Walking a minibinder through its mutants against a flavoprotein domain

The target is a flavoprotein domain-containing protein from the Terrabacteria group.

Target sequence: MGGERVAELEGRRALIYVGGSIAAVKAGEVITLLRRRGAETRVAMTASATRFITPLSLQSLSGHPVVSDLFHEAGGRRPGGRGATSAEGGEAAHGMEHLTLSAWAELQLAVAASANLIARLALGLADDAVTATALACRAPLVIAAAMETAMWEHPATQGHVETLRGRGVTFVGPVAGRLASGQEGIGRMAEPAEIVEVVAGLLQAAAEPPPAIADLPSGLLGYSDAGGA

Starting binder, the first template: SEDEDEEELIIFLLQMKLAGLVLEFSEEEVEEIEREAERIFEENDGEFDEEDRREVYDFVRRILRRNGGSEEDERFLAKNEEAWLSR

Predicted complex (target, then binder):
Amino acid sequence: MGGERVAELEGRRALIYVGGSIAAVKAGEVITLLRRRGAETRVAMTASATRFITPLSLQSLSGHPVVSDLFHEAGGRRPGGRGATSAEGGEAAHGMEHLTLSAWAELQLAVAASANLIARLALGLADDAVTATALACRAPLVIAAAMETAMWEHPATQGHVETLRGRGVTFVGPVAGRLASGQEGIGRMAEPAEIVEVVAGLLQAAAEPPPAIADLPSGLLGYSDAGGA
Amino acid sequence: SEDEDEEELIIFLLQMKLAGLVLEFSEEEVEEIEREAERIFEENDGEFDEEDRREVYDFVRRILRRNGGSEEDERFLAKNEEAWLSR
Repeated sequence: MGGERVAELEGRRALIYVGGSIAAVKAGEVITLLRRRGAETRVAMTASATRFITPLSLQSLSGHPVVSDLFHEAGGRRPGGRGATSAEGGEAAHGMEHLTLSAWAELQLAVAASANLIARLALGLADDAVTATALACRAPLVIAAAMETAMWEHPATQGHVETLRGRGVTFVGPVAGRLASGQEGIGRMAEPAEIVEVVAGLLQAAAEPPPAIADLPSGLLGYSDAGGA
Repeated sequence: SEDEDEEELIIFLLQMKLAGLVLEFSEEEVEEIEREAERIFEENDGEFDEEDRREVYDFVRRILRRNGGSEEDERFLAKNEEAWLSR
């Protein structure tokens, strides 16, 4: 790196998926590091993540509203349904937030991805804010996995990892170390700085930011920052 | 119930650590918060209810004020207060 250090990710757009675990603090570190390098970050949370941390905390770190399962309700929100569609005029953002984020992102990063999340991504499920967004997004995906050693080593998990790698998904870690259970073994999430270096490399390799669609007002195309609860 | 209260402590501490990142607390200040929460948990025989969470929250506010935190930092705490204390 010759010359003066510039915010080398200035204006680049990273979408962060946060799972429900002790690793939520590490997602905060990842967001902080990326923003210090100039990246814009936006966050989608799994349903389980909202049991551990508030979306408002991640919103404060990213500077943008967080998409979570609290904004996605299947029962009364069917497309084309009379009452549900009417309620979704400006609030269609609840069911379309994944499309807005998907179009915005230049890179996707799943922080502290559990075996369950990896399986759901490999199977192409779209059953929450994270998986629906990921299924609709064409940007490169990086996964920083975190789980017990037995789960990581299980043939089912390894099969899902192989499937995702075959699609071009990049894995960072997991590494060996002390796990949340107290057990020693492979399954600890890679350090935030290592994750950020991989993400930065991929963002810098990208040719150009995605088209202007990524900057569309959230209220018009399903992005829900305007809908007061 | 005893395991549930310990789980609540762990979850609450995760939320306070994340808040510390937002408020730019030092590592030492985060350790102060952890020690205070653990002290309260032990003094209440392993229970960690809403009043205990409020005591820790107030401790966090005292650290923020000690640091000369901004009005925006105070608003951040206030906006999260209900979510942190009620669950």

Every structure and every outcome below is a model's computed view of the interface; nothing here was measured in a lab.

1. Binding after L14E is predicted to be weaker. Position 14 lies on the binder's helix 1, where the template's L14 packs against the target's I22. With E14, the model no longer places this side chain with any certainty. A likely reason is that a charged side chain is a poor partner for greasy I22. The template stays as it was.

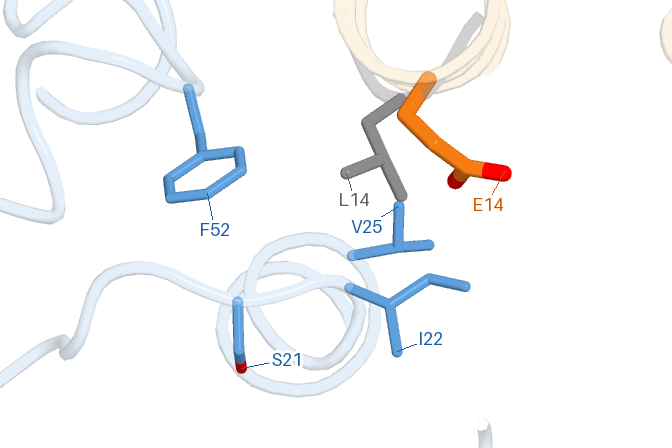
L14E laid onto the template's pose, with the old side chain in gray, the new one in orange and target residues S21, I22, V25 and F52 in blue. These views use one predicted model apiece and draw its polar contacts as dashes; the discussion ignores those that don't recur across predictions.

2. Here's what L14G does to this binder: it raises predicted affinity. Glycine has no side chain, so the packing on the target's I22 goes, leaving only a slight touch on V25. Contacts appear elsewhere, though: on helix 4, F76 now packs on L56, N80 hydrogen-bonds to S57 and W84 packs on F52. Perhaps leucine's bulk cost more here than its one contact gave back. L14G joins the template.

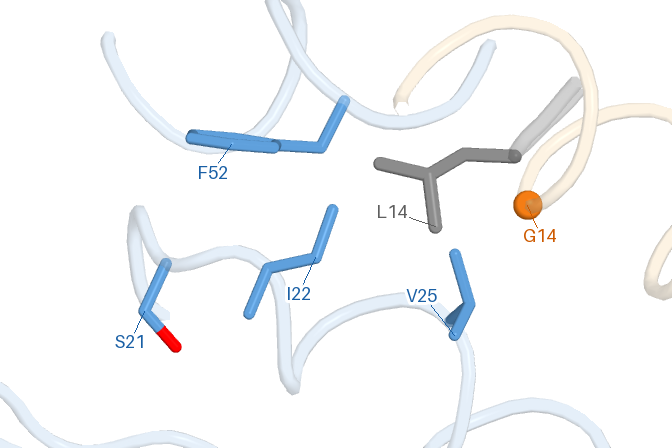
L14G on helix 1, shown with target residues S21, I22, V25 and F52.

3. If the binder is given E34R, D58A and A83Q together, it will likely bind the target much better. Positions 34 (helix 2) and 58 (helix 3) have no steady target contact before or after. Position 83, on helix 4, does change: A83 only grazes the target's T54, while Q83 packs on it and its side chain hydrogen-bonds to the backbone of L56. L18 loses its packing on L58. The contacts point to glutamine's longer, polar side chain, but the three mutations were never separated. All three enter the template.

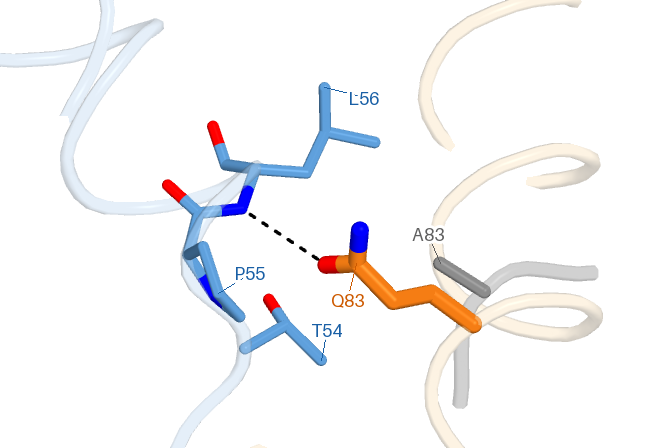
A83Q on helix 4, shown with target residues T54, P55 and L56.

4. Binding after I11M, L21M and F76Q, made together, is predicted to be weaker. On helix 1, M11 still packs on the target's F52, and M21 keeps G28 but loses L61. On helix 4, F76 packs on L56, S57 and S60, whereas Q76 merely brushes L56. Q15 gains hydrogen bonds to T54, and I10 packs on I22. The largest loss is at 76, so swapping an aromatic ring for a polar chain is the likeliest cause, though not an isolated one. The template doesn't change.

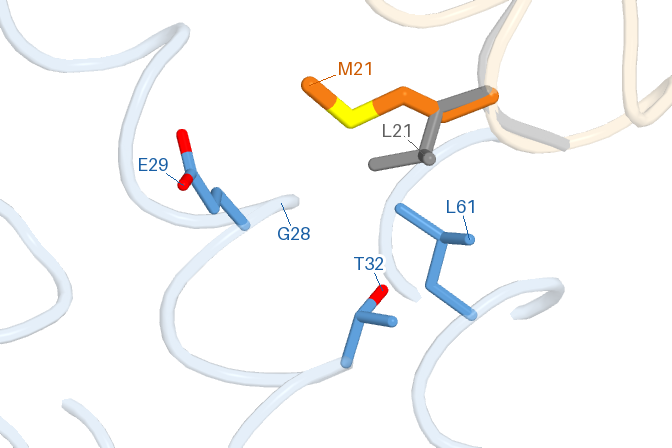
L21M on helix 1, shown with target residues G28, E29, T32 and L61.

5. Here's what L21E and N80S do to this binder as a pair: they lower predicted affinity, by a large margin. L21 packs on the target's G28 and L61; E21 only skims them and E29. N80, on helix 4, hydrogen-bonds to T54 and S57, and the shorter S80 makes neither bond. Q15 picks up contacts with T54, evidently not enough to compensate. Putting a negative charge near the target's own E29 may hurt, but either mutation could be responsible. The template is kept.

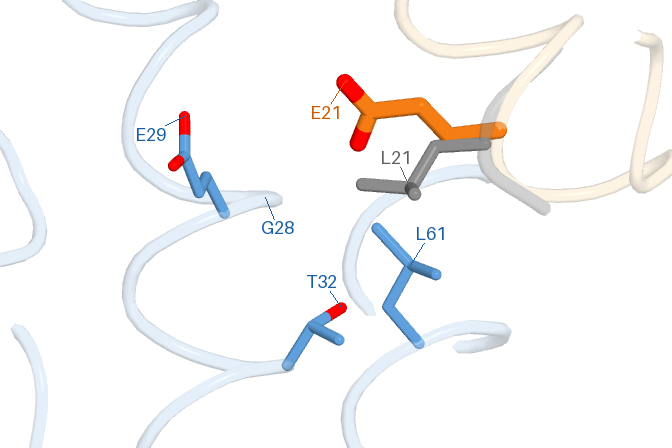
L21E on helix 1, shown with target residues G28, E29, T32 and L61.

6. If the binder is given K79P, it will likely bind the target much worse. K79 sits on helix 4 and has only a light contact with the target's L56, so little is lost directly. After the change, the model can't settle where P79 goes. Proline disfavors the middle of a helix, and this helix also carries F76, N80, Q83 and W84, so the harm probably comes through the helix itself. K79 stays in the template.

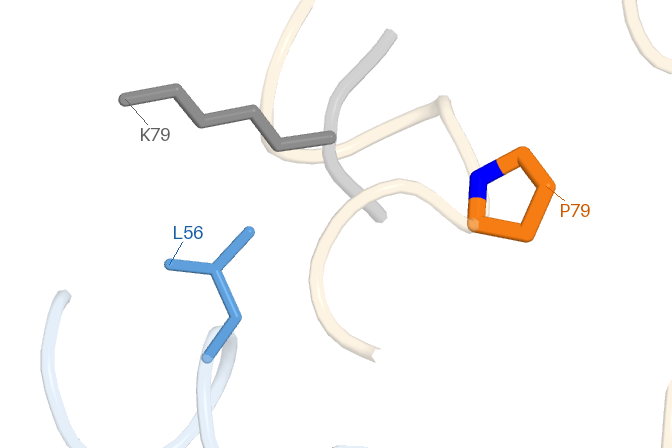
K79P laid onto the template's pose, shown with target residue L56.

7. Binding after I11T, W84F and R87E, made together, is predicted to be far weaker. In the template, I11 packs on the target's F52, W84 packs on R51, F52, I53 and T54, and R87, in the loop after helix 4, lightly touches T50 and R51. None of the three replacements is placed reliably. Threonine and phenylalanine are both smaller than what they replace, which may leave F52 poorly covered, but the contacts can't divide the blame. The template carries on unaltered.

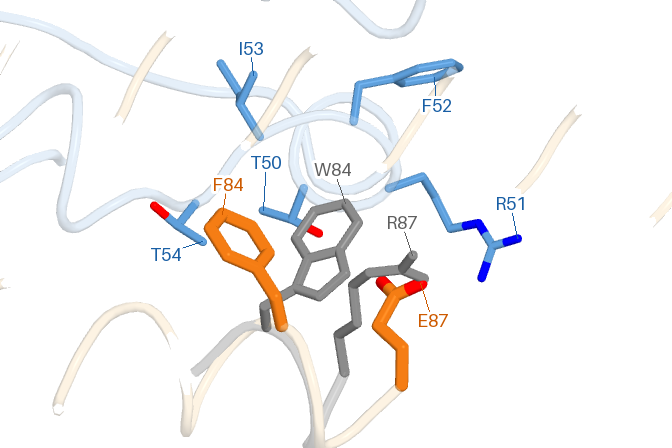
W84F and R87E laid onto the template's pose, shown with target residues T50, R51, F52, I53 and T54.

8. Here's what I10E does to this binder: it leaves predicted affinity about the same. Position 10 is near the start of helix 1, and both I10 and E10 make no more than a marginal contact with the target's I22. Even a switch from greasy to charged matters little, probably because the side chain does so little at the interface. The mutation isn't carried forward.

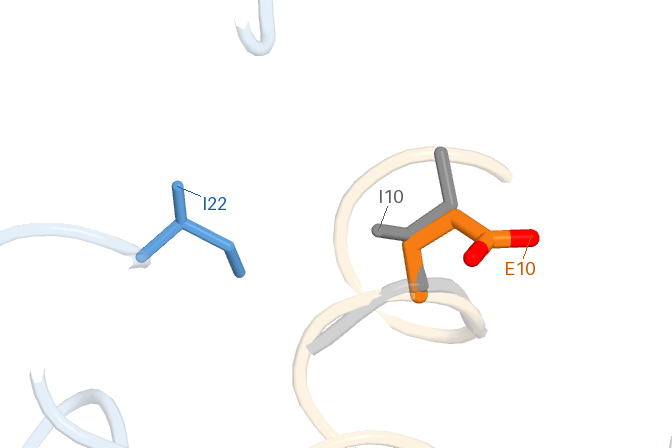
I10E on helix 1, shown with target residue I22.

9. If the binder is given I11D and G14F together, it will likely bind the target much worse. D11 still packs on the target's F52, and F14 gains packing on S21 and I22. Yet L18 trades I53 for A24 and V25, and N80 loses its hydrogen bonds to T54 and S57. The bulky ring at 14 may be pushing the binder out of its earlier placement, while a charge beside F52 is also unfavorable; the pair can't be untangled. G14 and I11 remain in the template.

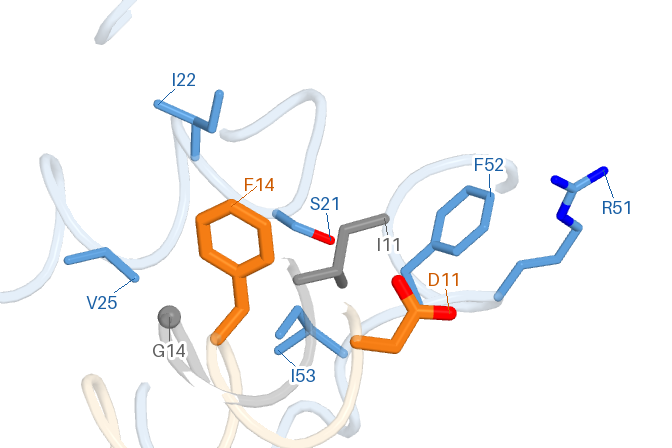
I11D and G14F on helix 1, shown with target residues S21, I22, V25, R51, F52 and I53.

10. Binding after I11A, R75Q and W84F, made together, is predicted to be far weaker. Position 75, on helix 4, has no steady target contact either way. A11 is too small to do more than graze the target's R51 and F52, and F84 keeps T54 but gives up R51, F52 and I53. New hydrogen bonds from Q15 to T54 and S57 don't make up for it. Lost hydrophobic surface around F52 is the likely reason, with 11 and 84 both implicated. The template stands.

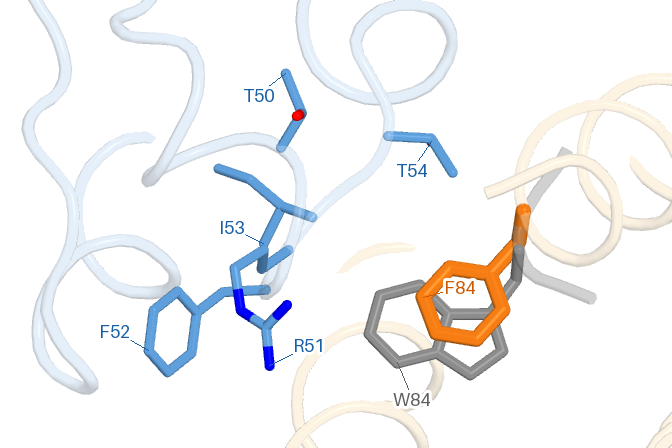
W84F on helix 4, shown with target residues T50, R51, F52, I53 and T54.

11. Here's what F76H, N80M and Q83N do to this binder together: they lower predicted affinity, again by a large margin. All three sit on helix 4. The template's F76 packs on the target's L56, S57 and S60, N80 hydrogen-bonds to T54 and S57, and Q83 packs on T54 and bonds to the backbone of L56. None of the new side chains is placed with certainty. Methionine can't replace asparagine's hydrogen bonds, which may contribute, but no single mutation can be blamed. The template is retained.

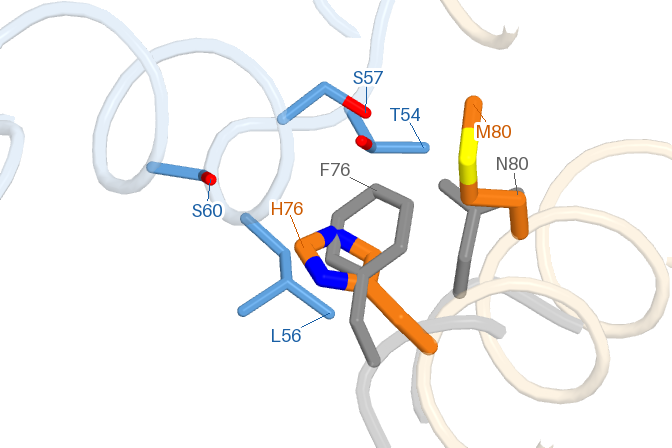
F76H and N80M on helix 4, shown with target residues T54, L56, S57 and S60.

12. If the binder is given L21M and F76Y together, it will likely bind the target better. M21 packs on the target's G28 and L61, as L21 did, and adds E29. Y76 keeps the packing on L56, S57 and S60 and adds a hydrogen bond to S57, which tyrosine's hydroxyl makes possible. Q15 now packs on T54 and bonds to its backbone and to S57, while W84 loses R51. The gain belongs to the pair, and both mutations join the template.

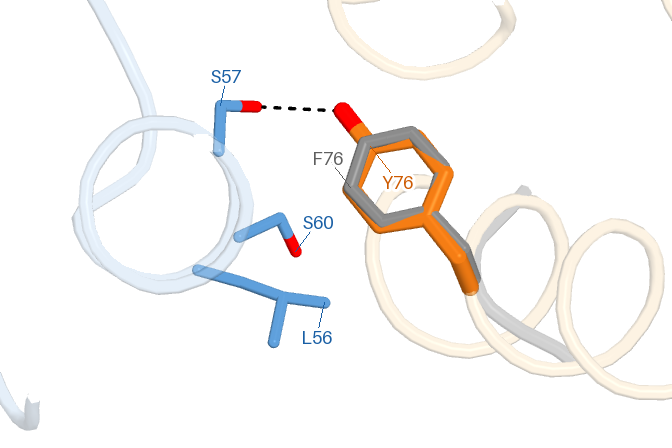
F76Y on helix 4, shown with target residues L56, S57 and S60.

13. Binding after Q15N is predicted to be weaker. Q15, on helix 1, packs on the target's T54 and hydrogen-bonds to that residue's backbone and to S57. N15 makes only faint contact with F52 and T54. Its neighbors slip too: L18 loses L58 and M21 loses L61. Asparagine has the same amide on a shorter chain, so it probably falls short. Q15 is kept in the template.

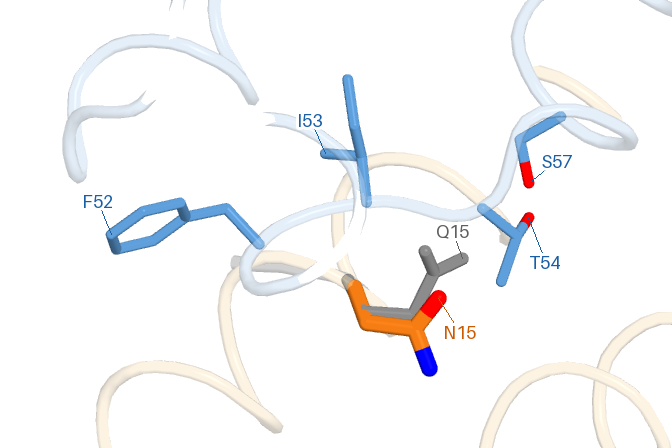
Q15N on helix 1, shown with target residues F52, I53, T54 and S57.

14. Here's what Y76Q does to this binder: it lowers predicted affinity, and by a lot. Y76 packs on the target's L56, S57 and S60 and hydrogen-bonds to S57; Q76 has just a weak contact with L56. Q15 bonds to the T54 side chain and W84 regains R51, but M21 loses L61. Because this mutation stands alone, the drop can be assigned to position 76, most likely to the missing aromatic ring. Y76 stays.

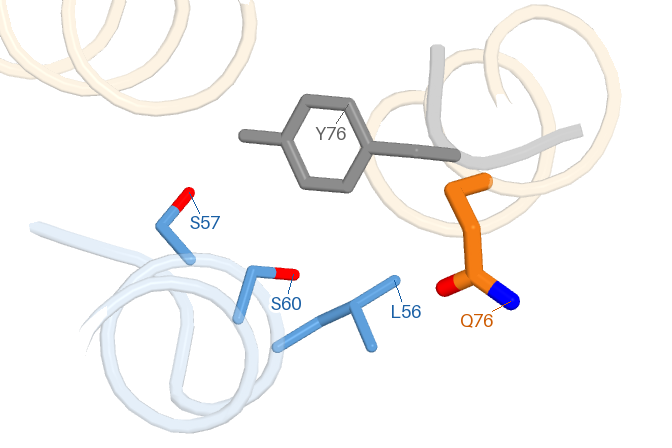
Y76Q on helix 4, shown with target residues L56, S57 and S60.

15. If the binder is given V22I and W84F together, it will likely bind the target much worse. On helix 1, I22 packs on the target's S57, S60 and L61 just as V22 did. F84 holds T54 but loses F52 and I53. E7 gains a salt bridge with R51, yet Q15, L18 and Y76 each lose a contact. The smaller ring at 84 is the likelier culprit, though V22I isn't cleared. Neither mutation is adopted.

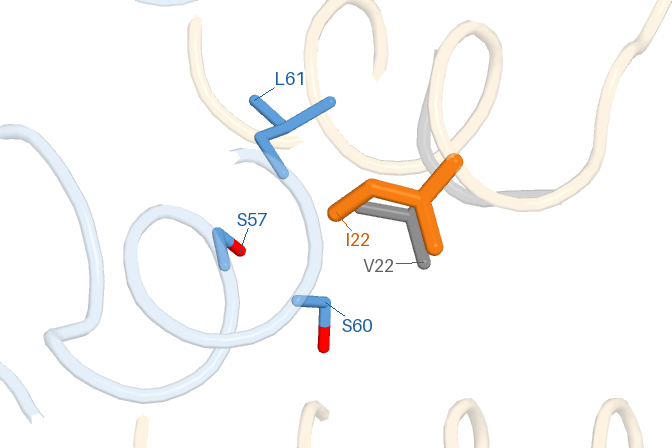
V22I on helix 1, shown with target residues S57, S60 and L61.

The best design overall is therefore the template formed by L21M and F76Y, which also carries L14G, E34R, D58A and A83Q. It is predicted to bind far better than the starting binder.

Final binder: SEDEDEEELIIFLGQMKLAGMVLEFSEEEVEEIRREAERIFEENDGEFDEEDRREVYAFVRRILRRNGGSEEDERYLAKNEEQWLSR

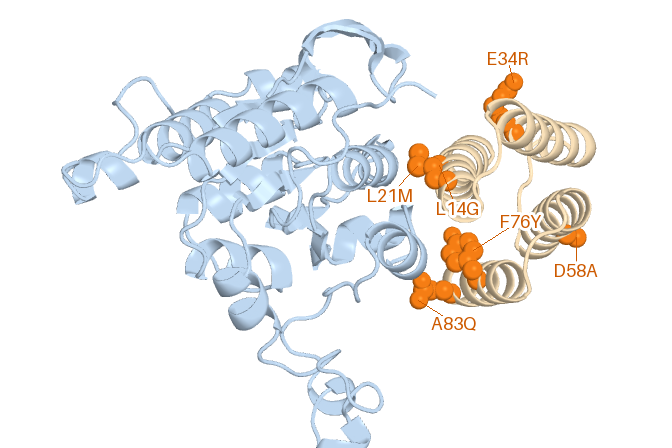
The whole final complex, with the target in pale blue, the binder in pale orange and the side chains that differ from the start as orange spheres.

What does this target want from a binder? The predictions favor two helices working together on a surface that is mostly greasy, with polar spots at T54 and S57.

On helix 1, they favor isoleucine at 11 against F52, although every replacement there came with other mutations. Position 14 does best with glycine: leucine and glutamate both score lower, and phenylalanine fails in company. Position 15 needs glutamine's full reach. L18, never varied, packs on I53, S57, L58 and L61. Position 21 suits leucine or methionine, while glutamate fails alongside N80S. V22 covers S57, S60 and L61.

On helix 4, position 76 wants an aromatic ring, and tyrosine can add a hydrogen bond to S57. N80 and Q83 supply polar contacts around T54, L56 and S57, and their replacements do badly, though never alone. W84 appears to need its full width, since phenylalanine falls far short all three times, always with partners. Avoid proline at 79, and spend little effort on position 10, where the change tried makes almost no difference.